A lone phenylalanine, set among the smaller greasy side chains of a helix, is the most distinctive feature of the site studied here. The site belongs to a DinB-like domain-containing protein from Gemmatimonadota, and the binder is a small helical protein of 71 residues. Every structure and every verdict on binding below is computed, not measured, so whether any of these designs really binds is unknown.

Target sequence: MKTLLEPADLESALERIARIRPDTPRRWGRMTPHGMVCHLTDAFLGCLGDRPIPDHSTLLGRTAMRFVAATVPMPWPRGVATVAEADQEKSGTQPGDFAEDVQKLREVTEAFVSRLDPETMRHPIFGRMSRAQWGRWGYRHIDHHARQFGL

Starting binder sequence: QPMTSDEMTDLFIELFELLEKNGLDEEEMDEIPKGLAKIFEKYKGDKEEVEEKMYAFAEEVIAKKRKRKKR

Backbone model:
């Protein structure tokens, strides 16, 4: 299974998402290309604690959903909901300059990997995760949105 | 017939809800994914077998929990 903890997988994920353009057609959902870039950035910053997101976790989130998200070797379901603080139609970070926001996503993703600390990091839906689960989740989150835009 | 991602997600939600309804807490549930993963790998080409084996696994876990509650 692919993971951001492997340098080749990290670079591959970043190269995929970097192909995003402001007019890339989506395959499902309501998210715009720029909104997706901001969403991924918000998610990684939230997990690092740099952009605090309140704890939204439930027992189901910390069990079944975490298992699906970080362990089941199948693509994520298309209709995965997100928290308001990472939803660009609610209180998520609003798009600025597209090229700058894409570059920021790369930098934040690299920081997520280099600063990864299972002892302090909490996913707002899945709660605590192991280093291996964080690496798989990170890759799969990028992969999910890359697939959403045919990348 | 292989299971789709939506079907697998629904199955896991149903299984974990069943476990919660029968009194398992988060710590007890944290040990479940390894068992589910083994069943998935063994039967992944056959949706009906995956469902059957995973429910059987969940019922075994519930049965063990009930024995501990009756001590």
């Amino acid at each position: 299974m692919k993971t951001l903890l492997e340098p080749a997988d990290l670079e591959s994920a970043l190269e995929r998402i970097a192909r995003i353009r402001p007019d890339t057609p989506r395959r499902w959902g309501r998210m715009t290309p720029h909104g997706m870039v901001c969403h991924l950035t918000d998610a990684f910053l939230g997990c690092l604690g740099d952009r605090p997101i309140p704890d939204h976790s439930t027992l189901l989130g910390r069990t079944a959903m975490r298992f699906v998200a970080a362990t089941v070797p199948m693509p994520w379901p298309r209709g995965v909901a997100t928290v308001a603080e990472a939803d660009q139609e609610k209180s998520g970070t609003q798009p600025g300059d597209f090229a700058e926001d894409v570059q920021k996503l790369r930098e934040v993703t690299e920081a997520f990997v280099s600063r990864l600390d299972p002892e302090t990091m909490r996913h707002p839906i899945f709660g605590r995760m192991s280093r291996a689960q964080w690496g798989r989740w990170g890759y799969r989150h990028i992969d999910h949105h890359a697939r959403q835009f045919g990348l | 017939q292989p299971m789709t991602s939506d079907e697998m997600t629904d199955l896991f939600i149903e299984l974990f809800e069943l476990l919660e309804k029968n009194g398992l807490d988060e710590e007890e549930m944290d040990e479940i994914p390894k068992g589910l993963a083994k069943i998935f790998e063994k039967y992944k080409g056959d949706k009906e077998e995956v469902e059957e084996k995973m429910y059987a696994f969940a019922e075994e876990v519930i049965a063990k929990k009930r024995k501990r509650k009756k001590r």

The phenylalanine is the target's Phe67. Around it lie the target's Leu59, Leu60, Thr63, Ala64, Met65 and Val68, and beyond them a loop carrying Val72, Met74, Trp76 and Pro77. Arg62 and Arg66 add positive charge. The binder meets this surface with its first two helices. In the starting design, the binder's Phe12, Pro33 and Leu36 all rest against the target's Phe67, while its Glu26 and Asp30 pair with the target's Arg62 and Arg66. Each variant below alters the best design so far, which at first is the starting design.

### Ile13 and Phe16

Problem: Tell me whether aspartate in place of Ile13, together with leucine in place of Phe16, affects how the binder binds the target.

Solution: It seems to: predicted binding weakens, and the best design so far stays as it is. Both positions sit on the binder's first helix. Ile13 lies against the target's Leu60 and Met65, and Phe16 against its Thr63 and Ala64. With both changes the model settles on no reliable arrangement, so no new contacts can be read. A likely factor is the charge that aspartate brings to a greasy spot, though the two changes are not separated.

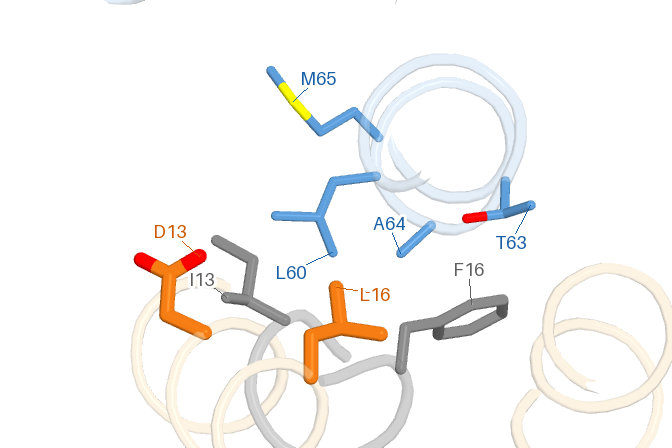
Leucine in place of Phe16 and aspartate in place of Ile13, near the target's Leu60, Thr63, Ala64 and Met65; old side chains are gray, new ones orange and target residues blue. These views use one predicted model apiece and draw its polar contacts as dashes; the discussion ignores those that don't recur across predictions.

### Asp30 and Leu36

Problem: Tell me what proline in place of Asp30, with methionine in place of Leu36, does to affinity for the target.

Solution: It lowers it, by prediction, and the best design so far is kept. On the binder's second helix, Asp30 forms a salt bridge with the target's Arg66, and Leu36 covers the target's Phe67. The altered binder has no dependable predicted placement. Proline's side chain offers no polar group to the target's arginine, which may matter, but the share of each change is unknown.

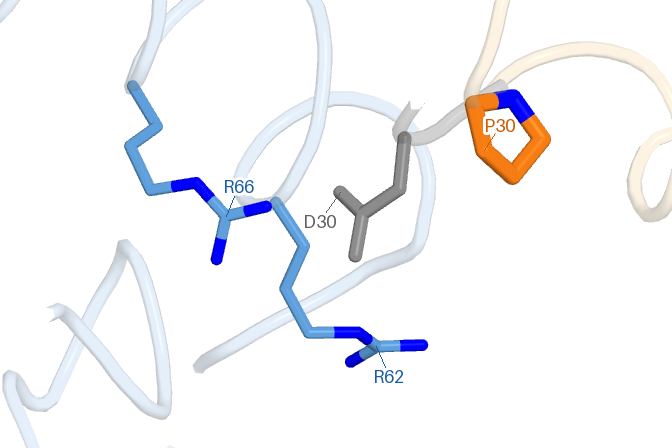
Proline in place of Asp30, near the target's Arg62 and Arg66.

### Asp6 and Phe16

Problem: Assume tryptophan in place of Asp6 and isoleucine in place of Phe16 were introduced. Is binding to the target predicted to drop?

Solution: Yes, it is predicted to drop, and the best design so far does not change. Asp6, near the start of the first helix, only grazes the target's Pro77 and Arg78. Phe16 rests on the target's Thr63 and Ala64. The model again finds no trustworthy pose, so the contacts do not show which change does the harm, or how.

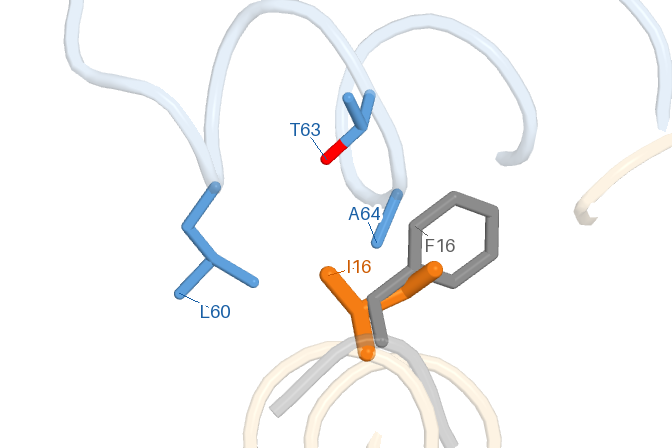
Isoleucine in place of Phe16, near the target's Leu60, Thr63 and Ala64.

### Met29 and Glu41

Problem: Tell me whether leucine in place of Met29, with isoleucine in place of Glu41, affects how the binder binds the target.

Solution: It doesn't appear to: predicted binding is about level, and the best design so far is retained. Met29, on the second helix, touches the target's Leu59 and Thr63, and leucine touches the same pair. Glu41 has only a slight contact with the target's Pro73, which isoleucine does not hold. The binder's Ile13 also loses the target's Leu60. Leucine probably serves as well as methionine because both are greasy and similar in size.

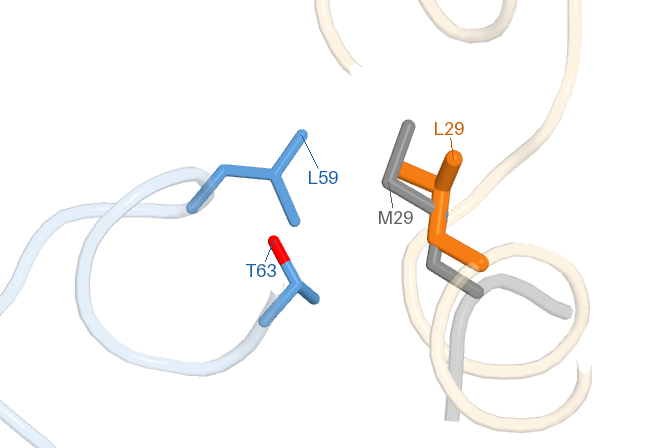
Leucine in place of Met29, near the target's Leu59 and Thr63.

### Met8 and Phe16

Problem: Tell me what glutamate in place of Met8, with alanine in place of Phe16, does to affinity for the target.

Solution: It is predicted to lower it, so the best design so far stands. Met8, on the first helix, lies against the target's Met74, and Phe16 against the target's Thr63 and Ala64. Neither contact can be traced afterward, because the predicted pose is unreliable. Glutamate's charge is a poor partner for the greasy Met74, which may contribute; the effect of alanine is not isolated.

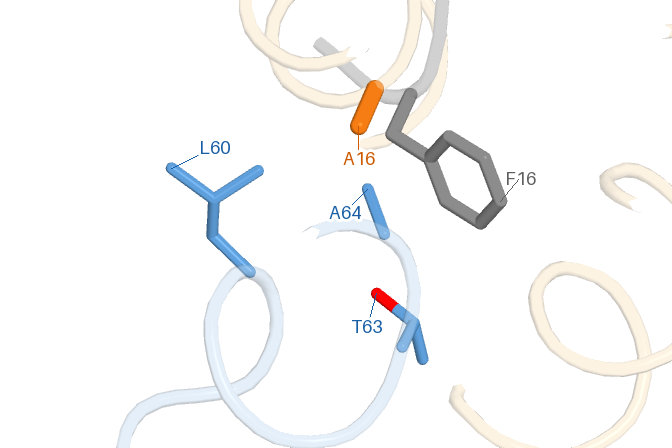
Alanine in place of Phe16, near the target's Leu60, Thr63 and Ala64.

### Pro33 and Glu51

Problem: Assume leucine in place of Pro33 and arginine in place of Glu51 were introduced. Is binding to the target predicted to drop?

Solution: No, it's predicted to rise, and by a large margin. This variant becomes the best design so far. Pro33, on the second helix, meets only the target's Phe67, whereas leucine also reaches the target's Thr63 and Ala64. Residue 51, on the third helix, has no steady contact with the target before or after. The contacts therefore point to position 33, where leucine's longer, flexible greasy side chain plausibly fills more of the surface, but the changes are not tested apart. Nearby, the binder's Phe16 shifts from the target's Thr63 to its Leu59 and Leu60.

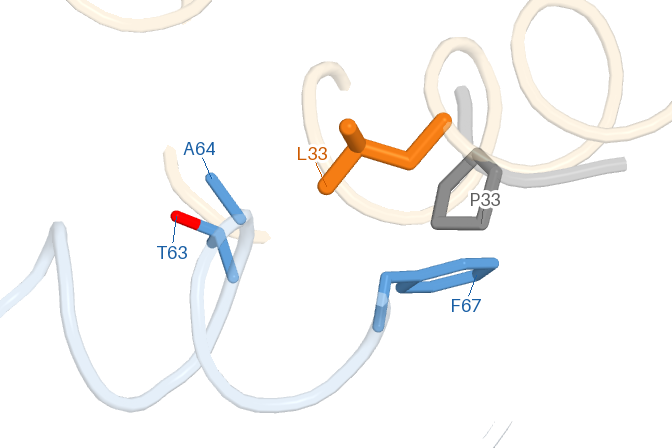
Leucine in place of Pro33, near the target's Thr63, Ala64 and Phe67.

### Asp30 and Leu33

Problem: Tell me whether methionine in place of Asp30, with valine in place of Leu33, affects how the binder binds the target.

Solution: It seems to: predicted binding weakens greatly, and the best design so far keeps Asp30 and Leu33. Asp30 pairs with the target's Arg66, while Leu33 covers the target's Thr63, Ala64 and Phe67. The prediction no longer gives a clear pose. Methionine cannot replace the polar link to arginine, a probable cost, but valine's part in the loss remains open.

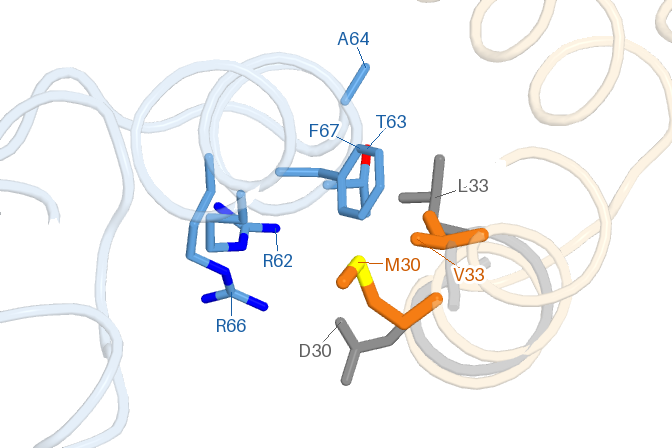
Methionine in place of Asp30 and valine in place of Leu33, near the target's Arg62, Thr63, Ala64, Arg66 and Phe67.

### Asp6 and Met8

Problem: Tell me what tyrosine in place of Asp6, with isoleucine in place of Met8, does to affinity for the target.

Solution: It lowers it, according to the prediction, and the best design so far is unchanged. Tyrosine gains something: it rests on the target's Pro77 and hydrogen-bonds to the backbone of the target's Arg78. Isoleucine keeps the target's Val72 and Met74 but gives up Val68, and the binder's Thr9 loses Pro77. These exchanges do not clearly explain the weaker result.

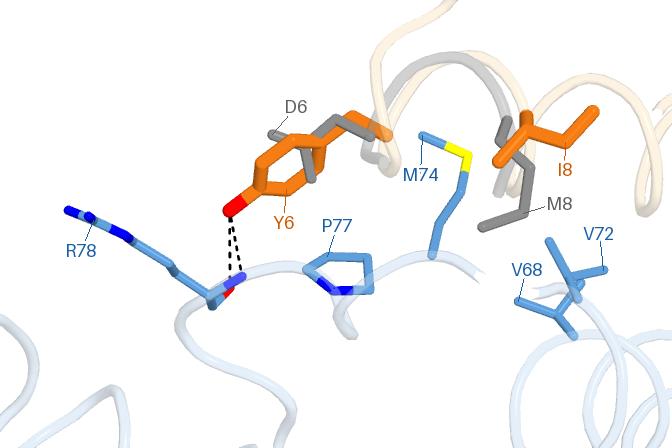
Isoleucine in place of Met8 and tyrosine in place of Asp6, near the target's Val68, Val72, Met74, Pro77 and Arg78.

### Leu33 and Ala37

Problem: Assume isoleucine in place of Leu33 and tyrosine in place of Ala37 were introduced. Is binding to the target predicted to drop?

Solution: No, it's predicted to rise, and this variant becomes the best design so far. Isoleucine keeps Leu33's contacts with the target's Thr63, Ala64 and Phe67. Residue 37, one turn further along the second helix, touches only the target's Phe67 as alanine; as tyrosine it also covers Val72. The binder's Phe12 and Phe40 let go of Val72. Tyrosine's larger aromatic surface may account for some of the gain, though the pair is tested only together.

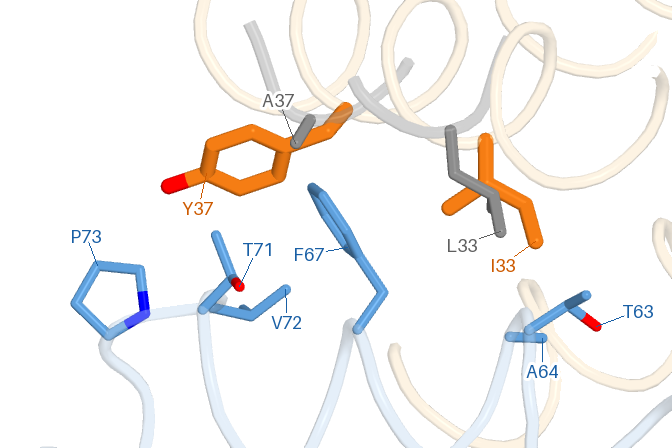
Isoleucine in place of Leu33 and tyrosine in place of Ala37, near the target's Thr63, Ala64, Phe67, Thr71, Val72 and Pro73.

### Phe16 and Glu20

Problem: Tell me whether glutamate in place of Phe16, with lysine in place of Glu20, affects how the binder binds the target.

Solution: It seems to: predicted binding weakens sharply, and the best design so far remains in place. Phe16 now lies on the target's Leu59, Leu60 and Ala64, and Glu20, one turn on, also touches Leu59. No convincing pose survives the two changes. A charged glutamate facing those greasy residues is a reasonable suspect, but lysine's contribution cannot be told apart.

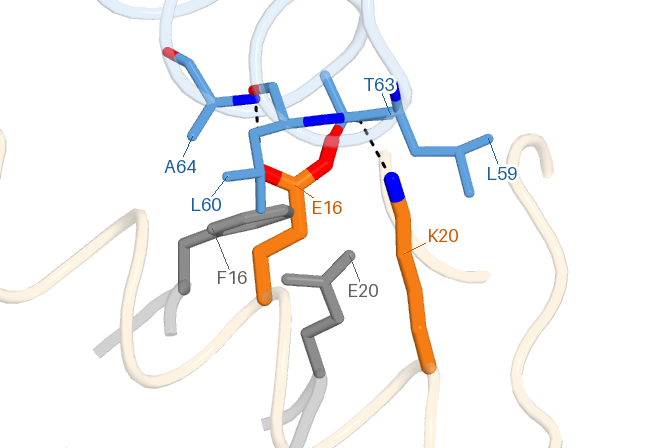
Glutamate in place of Phe16 and lysine in place of Glu20, near the target's Leu59, Leu60, Thr63 and Ala64.

### Asp6 and Phe16 again

Problem: Tell me what glutamate in place of Asp6, with threonine in place of Phe16, does to affinity for the target.

Solution: It leaves it about unchanged, by prediction, so the best design so far carries on. Glutamate settles against the target's Pro77, which Asp6 only brushes. Threonine keeps the target's Leu60 and Ala64 but loses Leu59. The binder's Met29 picks up Leu59 and its Ile13 picks up Leu60, which may offset the smaller side chain.

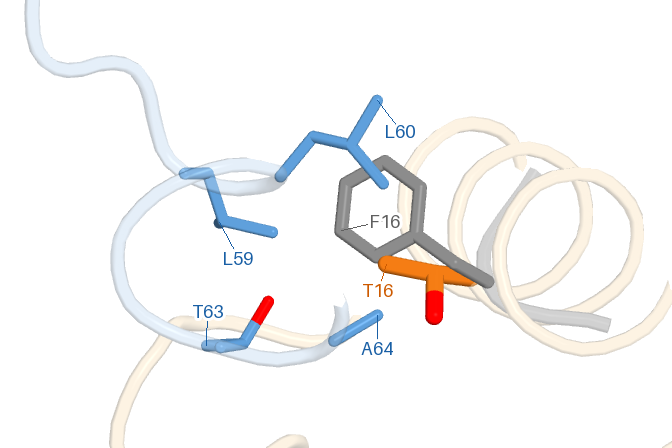
Threonine in place of Phe16, near the target's Leu59, Leu60, Thr63 and Ala64.

### Asp6 and Tyr37

Problem: Assume asparagine in place of Asp6 and arginine in place of Tyr37 were introduced. Is binding to the target predicted to drop?

Solution: Yes, it is predicted to drop a long way, and the best design so far keeps its tyrosine. Asparagine makes the same faint contacts as Asp6. Arginine still touches the target's Phe67 but loses Val72, and the binder's Phe16 leaves Leu59 and Leu60 for Thr63. The contacts implicate position 37, where a charged side chain probably suits greasy Val72 less well than tyrosine, without proving it.

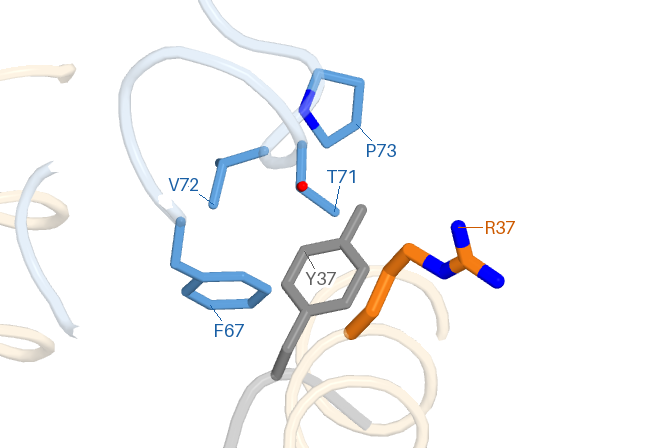
Arginine in place of Tyr37, near the target's Phe67, Thr71, Val72 and Pro73.

### Thr9 and Met29

Problem: Tell me whether tryptophan in place of Thr9, with isoleucine in place of Met29, affects how the binder binds the target.

Solution: It seems to: predicted binding improves, and this variant is now the best design so far. Thr9, on the first helix, touches the target's Met65 and Pro77. Tryptophan keeps both and adds Val68, Ala69, Trp76 and Val80. Isoleucine simply keeps Met29's contact with the target's Thr63. The broad aromatic side chain likely helps by covering more greasy surface, although the two changes arrive together.

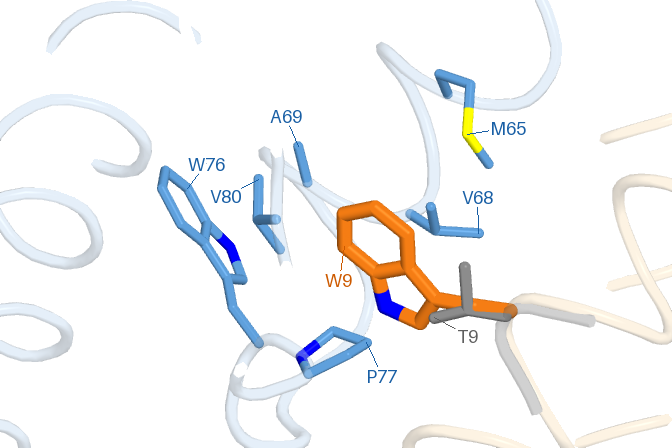
Tryptophan in place of Thr9, near the target's Met65, Val68, Ala69, Trp76, Pro77 and Val80.

### Met8 and Trp9

Problem: Tell me what phenylalanine in place of Met8, with leucine in place of Trp9, does to affinity for the target.

Solution: It is predicted to lower it, and the best design so far holds its place. Phenylalanine touches the same target residues as Met8: Val68, Val72 and Met74. Leucine loses the target's Ala69, Trp76 and Val80, gaining only Gly79. The binder's Ser5 also loses its hydrogen bond to the backbone of Pro75. Leucine's smaller surface is a likely part of the loss, though not an isolated one.

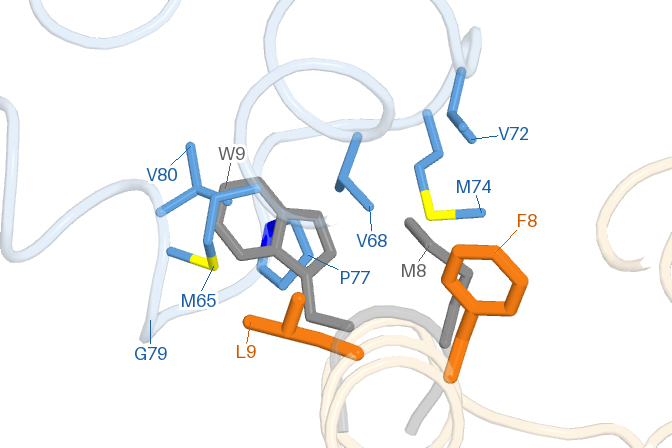
Leucine in place of Trp9 and phenylalanine in place of Met8, near the target's Met65, Val68, Val72, Met74, Pro77, Gly79 and Val80.

### Met8 and Ile33

Problem: Assume valine in place of Met8 and leucine in place of Ile33 were introduced. Is binding to the target predicted to drop?

Solution: No, it's predicted to stay about level, and the best design so far is not replaced. Valine keeps the target's Met74 but gives up Val68 and Val72. Leucine holds Ala64 and Phe67 and adds Thr63, while the binder's Phe12 gains Phe67 and Val72. Gains and losses may roughly cancel, since greasy side chains replace greasy ones.

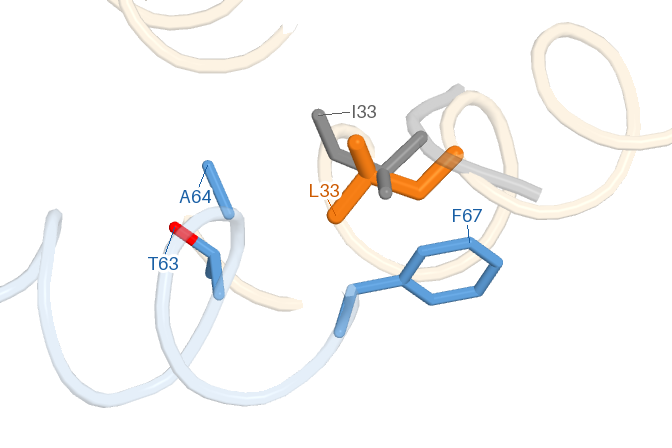
Leucine in place of Ile33, near the target's Thr63, Ala64 and Phe67.

### Met8 and Asp30

Problem: Tell me whether valine in place of Met8, with asparagine in place of Asp30, affects how the binder binds the target.

Solution: It seems to: predicted binding improves, and this variant becomes the best design so far. Valine again keeps only the target's Met74. Asparagine gives up the salt bridge with Arg66, but hydrogen-bonds to the backbone of Arg62 and rests on Thr63. The binder's Phe12, Ile13 and Phe16 gain Phe67, Leu60 and Ala64 respectively. Asparagine's polar, uncharged side chain may suit this spot, but the credit cannot be divided.

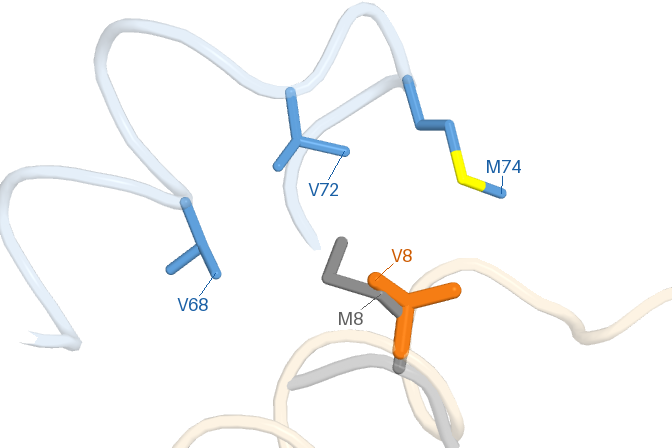
Valine in place of Met8, near the target's Val68, Val72 and Met74.

### Thr4 and Val8

Problem: Tell me what serine in place of Thr4, with leucine in place of Val8, does to affinity for the target.

Solution: It lowers it, by prediction, and the best design so far keeps both original residues. Residue 4, in the loop before the first helix, grazes the target's Met74 either way. Leucine holds Met74 more loosely than valine does, and the binder's Trp9 loses Ala69 and Trp76. Leucine's different shape may disturb its neighbor, though this remains a guess.

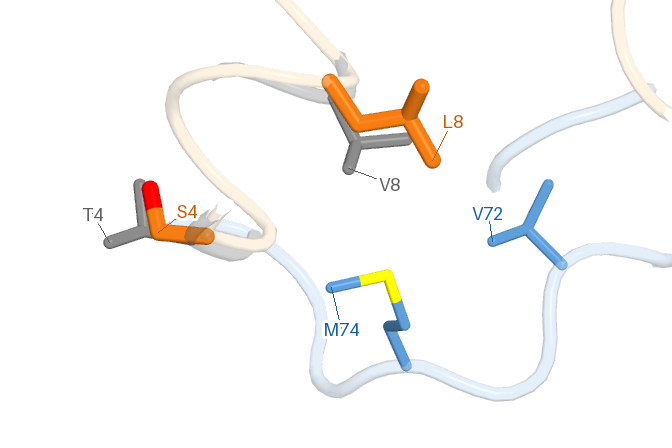
Leucine in place of Val8 and serine in place of Thr4, near the target's Val72 and Met74.

### Trp9 and Glu26

Problem: Assume asparagine in place of Trp9 and glutamine in place of Glu26 were introduced. Is binding to the target predicted to drop?

Solution: Yes, it is predicted to drop heavily, and the best design so far stays put. Asparagine keeps only Pro77 of tryptophan's target contacts. Glutamine, on the second helix, trades the salt bridge with Arg62 for a hydrogen bond and adds Thr63. The binder's Asn30 loses its hydrogen bond to the backbone of Arg62. Small, polar asparagine is probably a poor cover for this greasy patch, but the loss of charge at position 26 may also count.

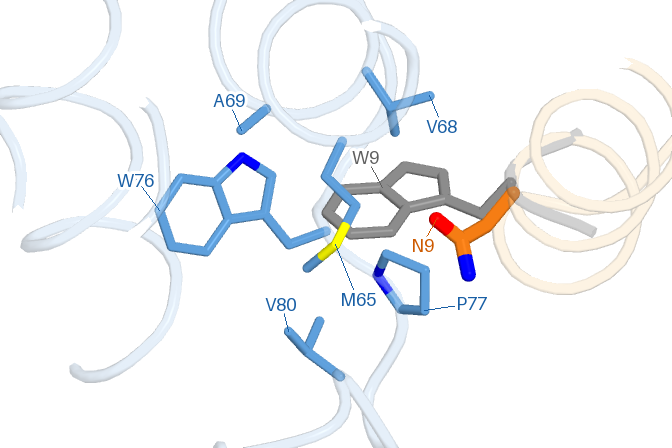
Asparagine in place of Trp9, near the target's Met65, Val68, Ala69, Trp76, Pro77 and Val80.

### Val8 and Phe16

Problem: Tell me whether isoleucine in place of Val8, with tryptophan in place of Phe16, affects how the binder binds the target.

Solution: It seems to: predicted binding weakens, and the best design so far is left as it is. Isoleucine keeps the target's Met74. Tryptophan keeps Leu59, Leu60 and Ala64, and even adds a hydrogen bond to Thr63. Yet the binder's Trp9 loses Val80, and its Ile13 loses Leu60 and Met65. The bulkier side chain may crowd its neighbors, though isoleucine could share the blame.

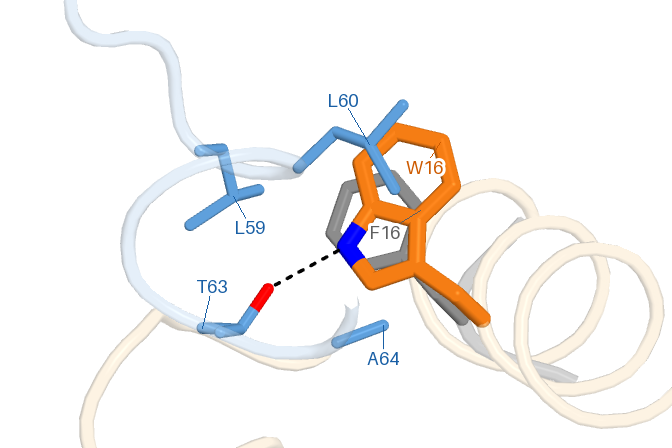
Tryptophan in place of Phe16, near the target's Leu59, Leu60, Thr63 and Ala64.

### What this target wants from a binder

The best design overall is the one with Val8 and Asn30, predicted to bind far better than the starting design.

Final binder sequence: QPMTSDEVWDLFIELFELLEKNGLDEEEINEIIKGLYKIFEKYKGDKEEVREKMYAFAEEVIAKKRKRKKR

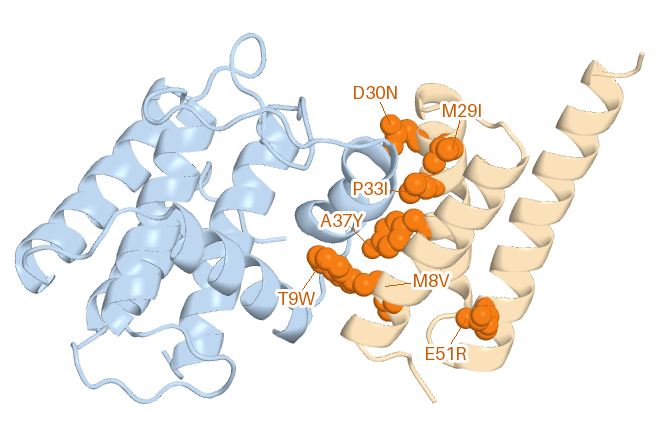
The whole final complex, with the target pale blue, the binder pale orange, and the side chains that differ from the start shown as orange spheres.

The predictions favor a mostly greasy face on the binder's first two helices, framed by a few polar contacts. At position 9 they favor tryptophan, which spreads over the target's Met65, Val68, Ala69, Trp76, Pro77 and Val80; leucine and asparagine there both appear in weaker variants. At position 33 they favor leucine or isoleucine against Thr63, Ala64 and Phe67. At position 37 they favor tyrosine over Phe67 and Val72, with arginine looking unsuitable.

Position 8 accepts methionine or valine against Met74, while the variants with isoleucine, leucine, phenylalanine or glutamate all do worse. Phenylalanine serves well at position 16, and threonine is tolerated in the one pairing tried. Position 30 seems to want a polar side chain, either aspartate facing Arg66 or asparagine reaching the backbone of Arg62. Glu26, paired with Arg62, is best kept.

What to avoid, on these predictions, is charge facing the greasy helix and small or polar side chains where tryptophan sits. Extra contacts alone are no guarantee, as tyrosine at position 6 and tryptophan at position 16 show. Because the changes come in pairs, each of these preferences is a lead to test singly, not a settled rule.